Designing a minibinder for a DUF695 domain protein

A tyrosine sits between a proline and an asparagine in a loop at one side of the binding site. The target is a DUF695 domain-containing protein from Hymenobacteraceae, possibly just one domain of it, and the binder is a helical protein of 73 residues. All structures and binding effects described here are predictions, and none is measured.

Target sequence: MKIEKLKMELGAPEYGWLPVKLTFGDFDLQFKASDVPANPIDQLITSLRNVIKGINTEVWWHLEPEGYYFEFERISDKYRFKISFEDSDNTQRKEFFELDGDFKSVILPIYRAIVKFIAQPHNPYNWPQTNKLEAEELVGLVKEIKTT

Starting binder: HVLTPEEEFAQLAAEARALIDEIDRRYGASNPAVKKFLHYYRIGLRLMEENGDPPPAVARLVHKVRTLRAALQ

Predicted structure:
């Protein structure tokens, strides 16, 4: 039996554009996200830290002028991950992907992509520096959960 | 004549602002997508100034604006 697994890949940024790939079974989403007006990797770090603590959160991936939103919710020990699209007219946000699962199936795959990304040196002319304190707090929080 | 980081930032920000205004004059009235690009570029520049971001941040923005202008010509 094939177990469908969430997988996120963060590519090499160039001049403030970050390739992002997300797959789950037959679902395959690929886009490039802008660092303008705000760094989506810092948003993602903050969102994972907060949703682990039970605070519902979202990440805005600005595609100029459209956008994707990653939305995270925690319900007891389960997590809900949703992806919505907002067109260039900002008239409506439409959900087109939703995944419910435990920490291991929803949070950990995204966390692993973040850790891999921040471990690489990034040229500041290609991508902004990650907030190191917030990243370290997320790593500590995930490590604590994995040992319990 | 080596620029300080503050002087380099100011020079790049002035370039970004001039390019944004040029694109807006030429294409903004007739192209809603261009207006949207420029709106977020102006927001981004304002935030970089408020946060005291280093010159590479504005350089990334200048590159995006130059790329947009080239695509519109």

That tyrosine is the target's Y125. At the start, binder helix 3 lies against it and reaches the target's Y15, D35 and E64, while helix 2 covers the target's P37, W60, H62, E64 and P65. Each variant is compared with its parent, the best design so far. Mutations always refer to the binder.

Variant 1. Problem: What does E8S+Y41F+K64R do, with one mutation in each helix? Solution: The variant is far inferior by the score. Binder K64 hydrogen-bonds to the target's G16 backbone and S34 and forms salt bridges with its D35 and E64, but arginine keeps only the E64 bridge. Y41F removes a hydrogen bond to that same glutamate, E8S loses a faint touch on target Y125, and the binder shifts. The lost polar bonds are a plausible cause.

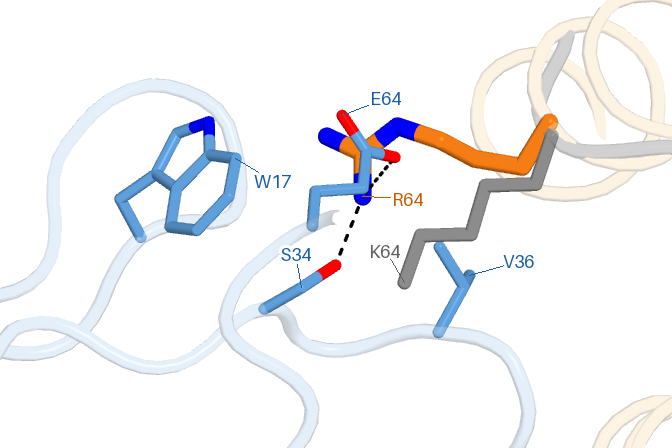
K64R near target W17, S34, V36 and E64, with the old binder laid onto the new pose, the old side chain gray, the new one orange and target residues blue. Here and below, any dashes link polar atoms that lie close in one sampled model; the text counts only contacts that most of the models share.

Variant 2. Problem: How does the binder respond to K36F in helix 2 with P56W+R60L in helix 3? Solution: By the score, it is far inferior, and it cannot be placed reliably on the target. In the parent, K36 bonds to the target's S88 backbone, P56 rests on target P124 and Y125, and R60 pairs with target D35. Hydrophobic replacements cannot make those polar bonds, but without a trustworthy structure the cause stays open.

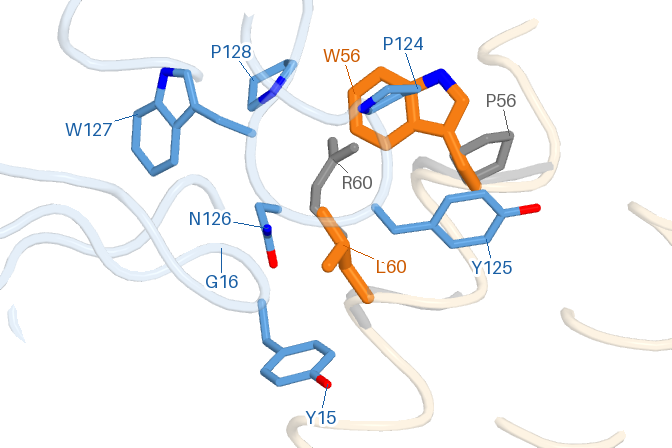
R60L and P56W laid onto the parent's pose, near target Y15 and P124 to P128.

Variant 3. Problem: What follows from P56M+H63V, both in helix 3? Solution: The score rates this variant inferior. Methionine still lies against target P124 and Y125, whereas valine gives up the histidine's contact with target Y15 and only grazes Y125. Losing that ring contact may matter, as may replacing a rigid proline with a flexible chain.

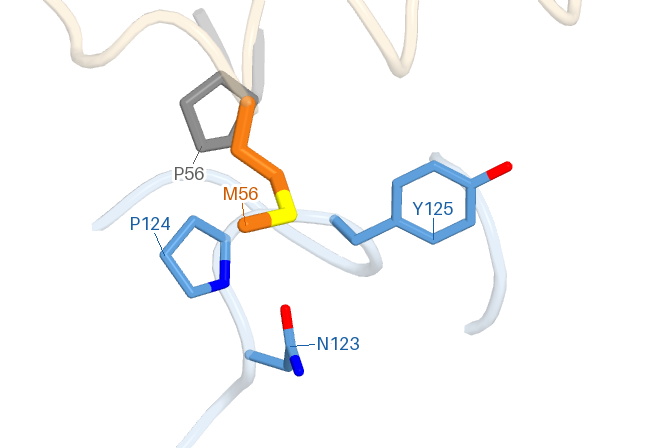
P56M beside target N123, P124 and Y125.

Variant 4. Problem: How does F37R+R60G fare, adding an arginine to helix 2 and removing one from helix 3? Solution: It is superior by the score and becomes the parent. Binder R37 keeps the phenylalanine's contacts with target E64 and P65 and adds a salt bridge to E64. G60 loses the bridge to target D35 and nearly all contact with the Y125 loop, although binder Y41 and P54 now reach target V36 and P124. The new charge pair may outweigh those losses.

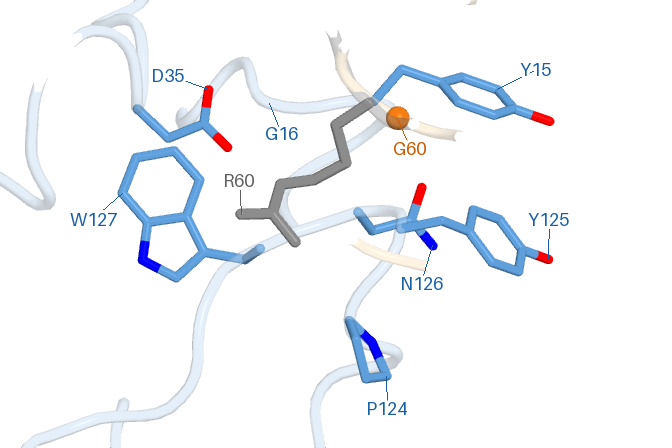
R60G near target Y15, D35, Y125 and W127.

Variant 5. Problem: What comes of A18S+H39K+G60R, spread over the three helices? Solution: This variant is superior by the score, and all three mutations carry forward. Binder R60 again lies against target Y15 and Y125 to P128, pairs with D35 and bonds to the P124 backbone. A few contacts lapse, including that of binder K64 with target W17. Neither S18 nor K39 steadily touches the target, so the arginine is the likeliest contributor, though it is not tested alone.

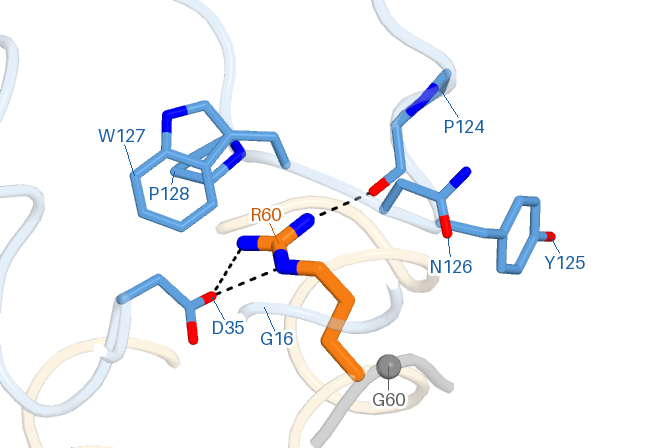
G60R near target D35 and P124 to P128.

Variant 6. Problem: What is the effect of P56A+R60K in helix 3? Solution: The result is inferior by the score. Alanine keeps the proline's partners, target P124 and Y125. Lysine keeps the bridge to target D35 but loses W127, P128 and the P124 backbone bond. Charge alone may not replace arginine's broad, flat tip, which can donate several hydrogen bonds.

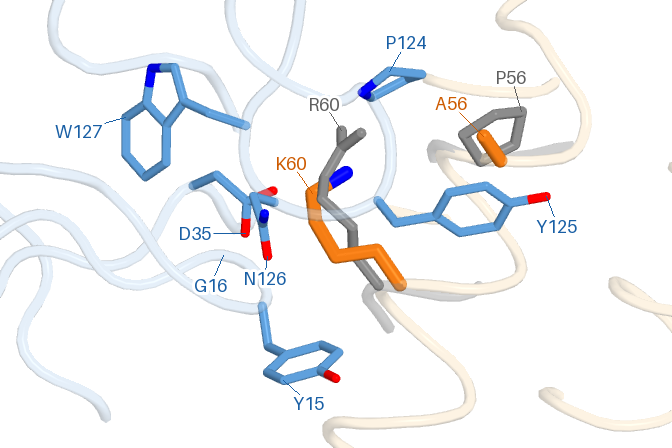
R60K and P56A near target D35, P124, Y125 and W127.

Variant 7. Problem: How does E8Q+R60Q compare, with glutamines in helices 1 and 3? Solution: By the score, the pair is inferior. Binder Q60 hydrogen-bonds to target D35 and the Y125 backbone, but it has no charge for a salt bridge and no longer lies against N126 to P128. Since E8 has only a faint contact to lose, position 60 is the likelier cause.

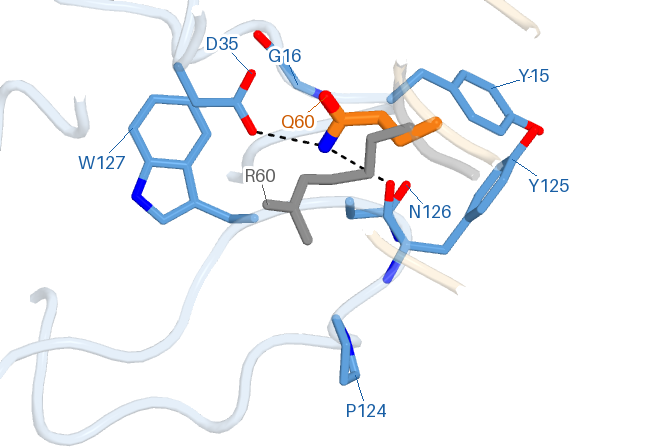
R60Q near target Y15, G16, D35 and Y125.

Variant 8. Problem: What happens with K36W+G44D, two larger side chains in helix 2? Solution: The score is about level, and the parent stays. Binder W36 trades the lysine's bond to the target's S88 backbone for bonds to H62 and the P65 backbone. D44 settles against target V36 and P37, which glycine only brushes. Meanwhile binder R37 loses target P65 and binder I43 loses target P37, so gains and losses may cancel.

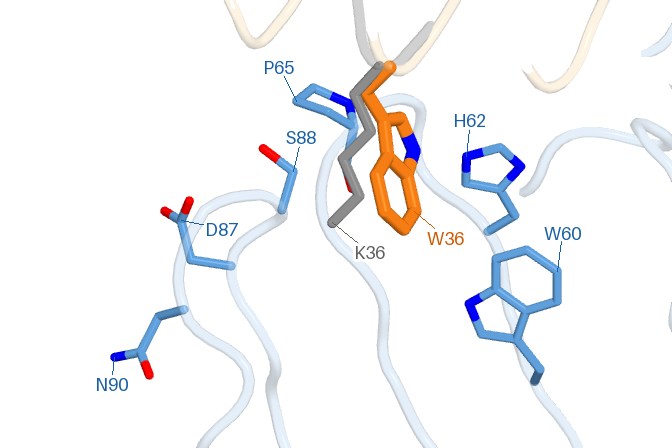
K36W near target H62, P65 and S88.

Variant 9. Problem: Where does P56D+R60K+K64H, all in helix 3, leave the design? Solution: It is far inferior by the score. Binder H64 hydrogen-bonds to target W17, D35 and E64, but histidine is mostly neutral, and both of the lysine's salt bridges disappear. Binder K60 keeps its bridge to target D35 while losing W127 and P128, and D56 adds a bond to target Y125. The new hydrogen bonds seem a poor exchange for the lost charge pairs.

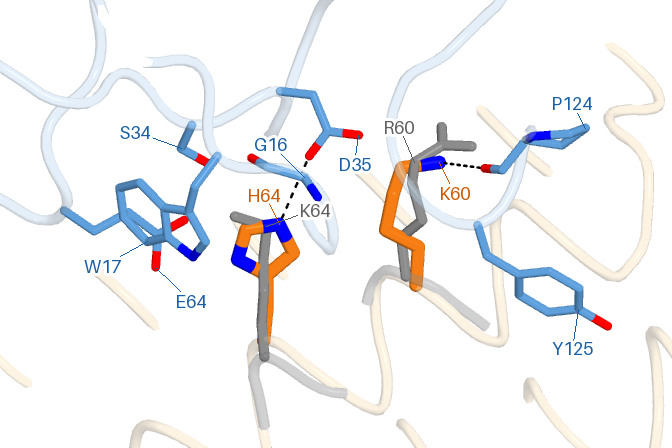
R60K and K64H near target W17, D35, E64 and Y125.

Variant 10. Problem: What does S18A+R37Q do in helices 1 and 2? Solution: The variant scores as inferior. Binder Q37 hydrogen-bonds to target E64 but loses the salt bridge and the contact with P65. Position 18 has no steady target contact in either form, which points toward the missing arginine.

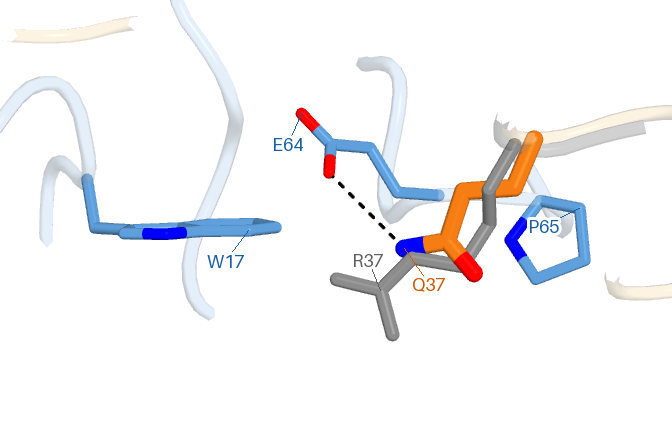
R37Q near target W17, E64 and P65.

Variant 11. Problem: How does R37E in helix 2 fare with A59I in helix 3? Solution: The combination is inferior by the score. Binder E37 puts a negative charge against target E64, and binder Y41 loses its hold on that glutamate. I59 touches target Y125 as alanine does. Repulsion is a reasonable explanation, and a new bridge from binder K36 to target E86 does not rescue the variant.

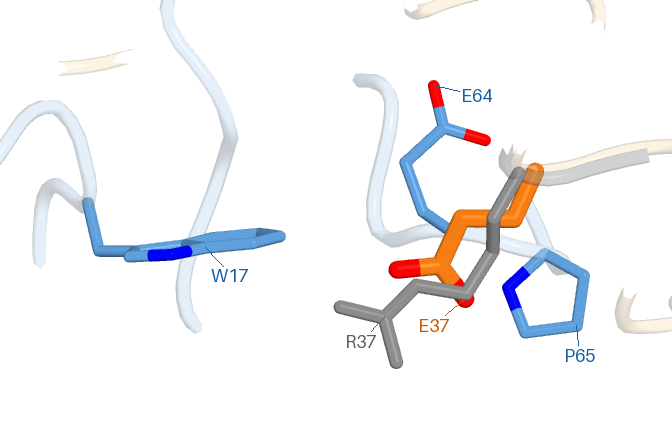
R37E near target W17, E64 and P65.

Variant 12. Problem: What is the outcome of Q11E+R37Q, in helices 1 and 2? Solution: The score places it as inferior to the parent. Position 11 makes no lasting target contact before or after, and Q37 again offers target E64 only a hydrogen bond. The same result with a different companion mutation strengthens the case for a positive charge at binder position 37.

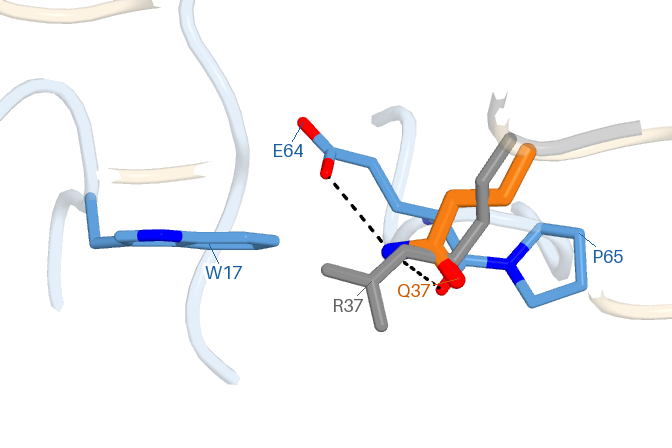
R37Q with target W17, E64 and P65.

Variant 13. Problem: What follows when helices 2 and 3 carry R37Y+A59E? Solution: This design is inferior by the score. Binder Y37 covers target E64 and P65 and bonds to the E64 backbone, yet cannot form a salt bridge. E59 keeps the alanine's contact with target Y125. Covering the same residues without the charge appears insufficient, although E59 may share the cost.

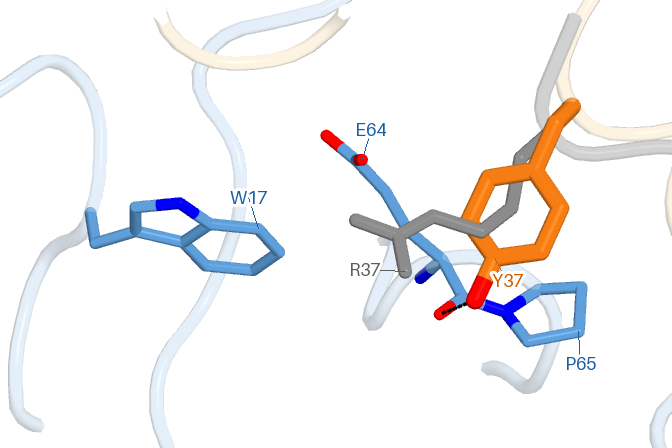
R37Y near target W17, E64 and P65.

Variant 14. Problem: How does E8A+Y40F compare, trimming side chains in helices 1 and 2? Solution: By the score it is roughly equal, so the parent is kept. Binder F40 lies against target P37, W60 and H62 just as tyrosine does, and A8 loses only a light touch on target Y125. Neither the hydroxyl nor the glutamate appears to add much.

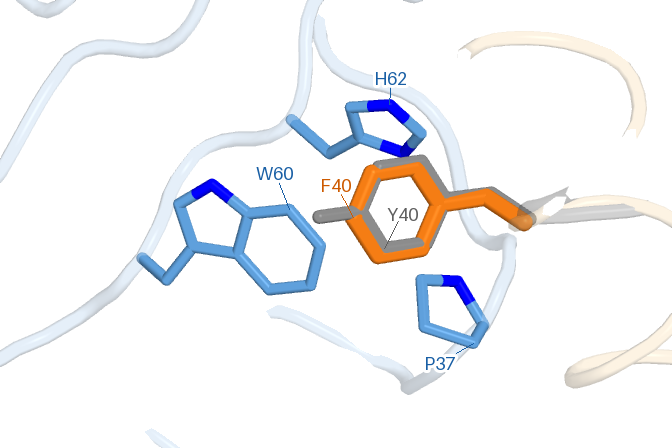
Y40F against target P37, W60 and H62.

Variant 15. Problem: What is the effect of P56E+H63R+K64F along helix 3? Solution: The score ranks it far inferior. Binder F64 lies against target Y15, G16, W17 and V36 but makes none of the lysine's polar bonds. E56 and R63 keep their predecessors' partners, while binder R60 loses target W127. Leaving target D35 and E64 without the lysine's charge is probably costly.

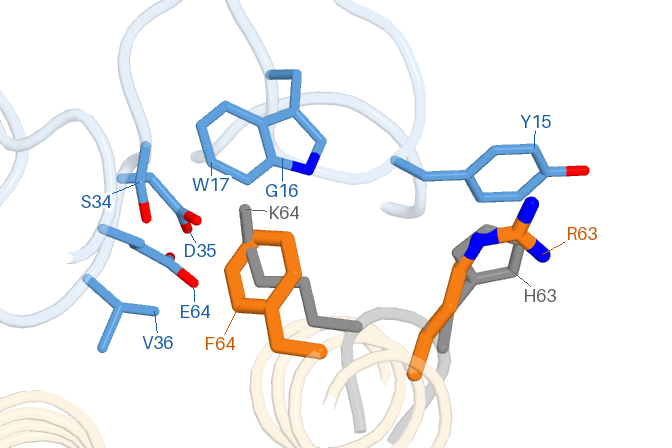
K64F and H63R near target Y15, W17, D35 and E64.

Variant 16. Problem: What comes of K36I+Y40F in helix 2 with R60W in helix 3? Solution: The variant is far inferior by the score, and its position on the target is too uncertain to assign contacts. Y40F is tolerated in variant 14, so suspicion falls on the other two mutations. Both remove a positive charge, and a bulky tryptophan may fit poorly where arginine meets target D35.

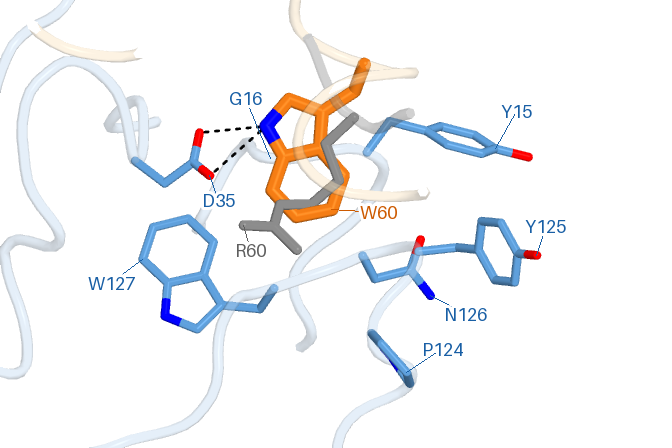
R60W near target Y15, D35, Y125 and W127.

Variant 17. Problem: How does the binder fare with I43V+R60N, shorter side chains in helices 2 and 3? Solution: By the score, it is far inferior. Binder V43 keeps the contact with target P37. N60 touches target Y15 and hydrogen-bonds to D35, but loses the salt bridge and the whole Y125 loop. That loss may contribute, although glycine gives up similar contacts in variant 4, so contacts alone do not explain the size of the drop.

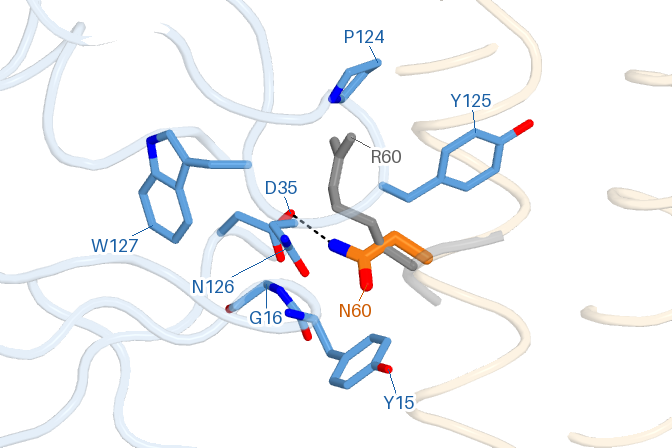
R60N near target Y15, D35 and Y125.

The best design is variant 5, which differs from the start by A18S+F37R+H39K. It is far superior to the start by the score, and its interface is predicted with confidence.

Final binder: HVLTPEEEFAQLAAEARSLIDEIDRRYGASNPAVKKRLKYYRIGLRLMEENGDPPPAVARLVHKVRTLRAALQ

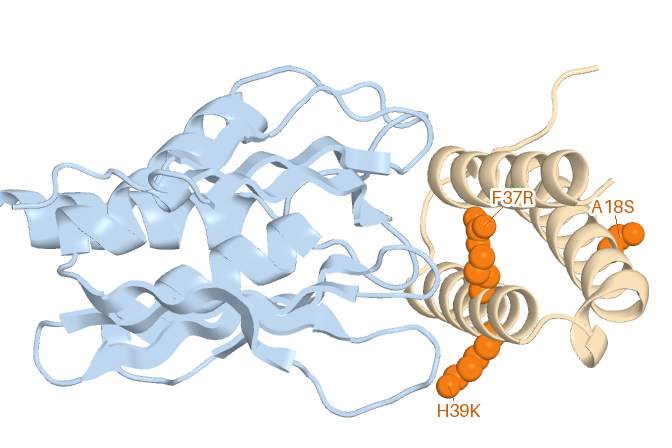
The final complex, with the target pale blue, the binder pale orange and side chains that differ from the start as orange spheres.

The predictions favor three positive side chains facing the target's D35 and E64. Arginine at binder position 37 pairs with E64 and covers P65. Arginine at 60 pairs with D35 and lies along the Y125 loop. Lysine at 64 reaches both acids while bonding to the target's G16 backbone and S34. These preferences are inferred, since every variant combines mutations.

Around that core, the predictions favor keeping binder Y41 against target E64, a compact P56 and A59 against target Y125, and H63 against target Y15. Either tyrosine or phenylalanine at binder position 40 suits the target's P37, W60 and H62. Position 36 accepts lysine or, alongside G44D, tryptophan, both of which donate hydrogen bonds near target P65.

The predictions disfavor neutral or acidic residues at binder position 37, hydrophobic residues at 36 and 60 together, and shorter substitutes for R60, even though glycine there appears in an improved variant. Every variant that replaces binder K64, even with arginine, is predicted to be far inferior.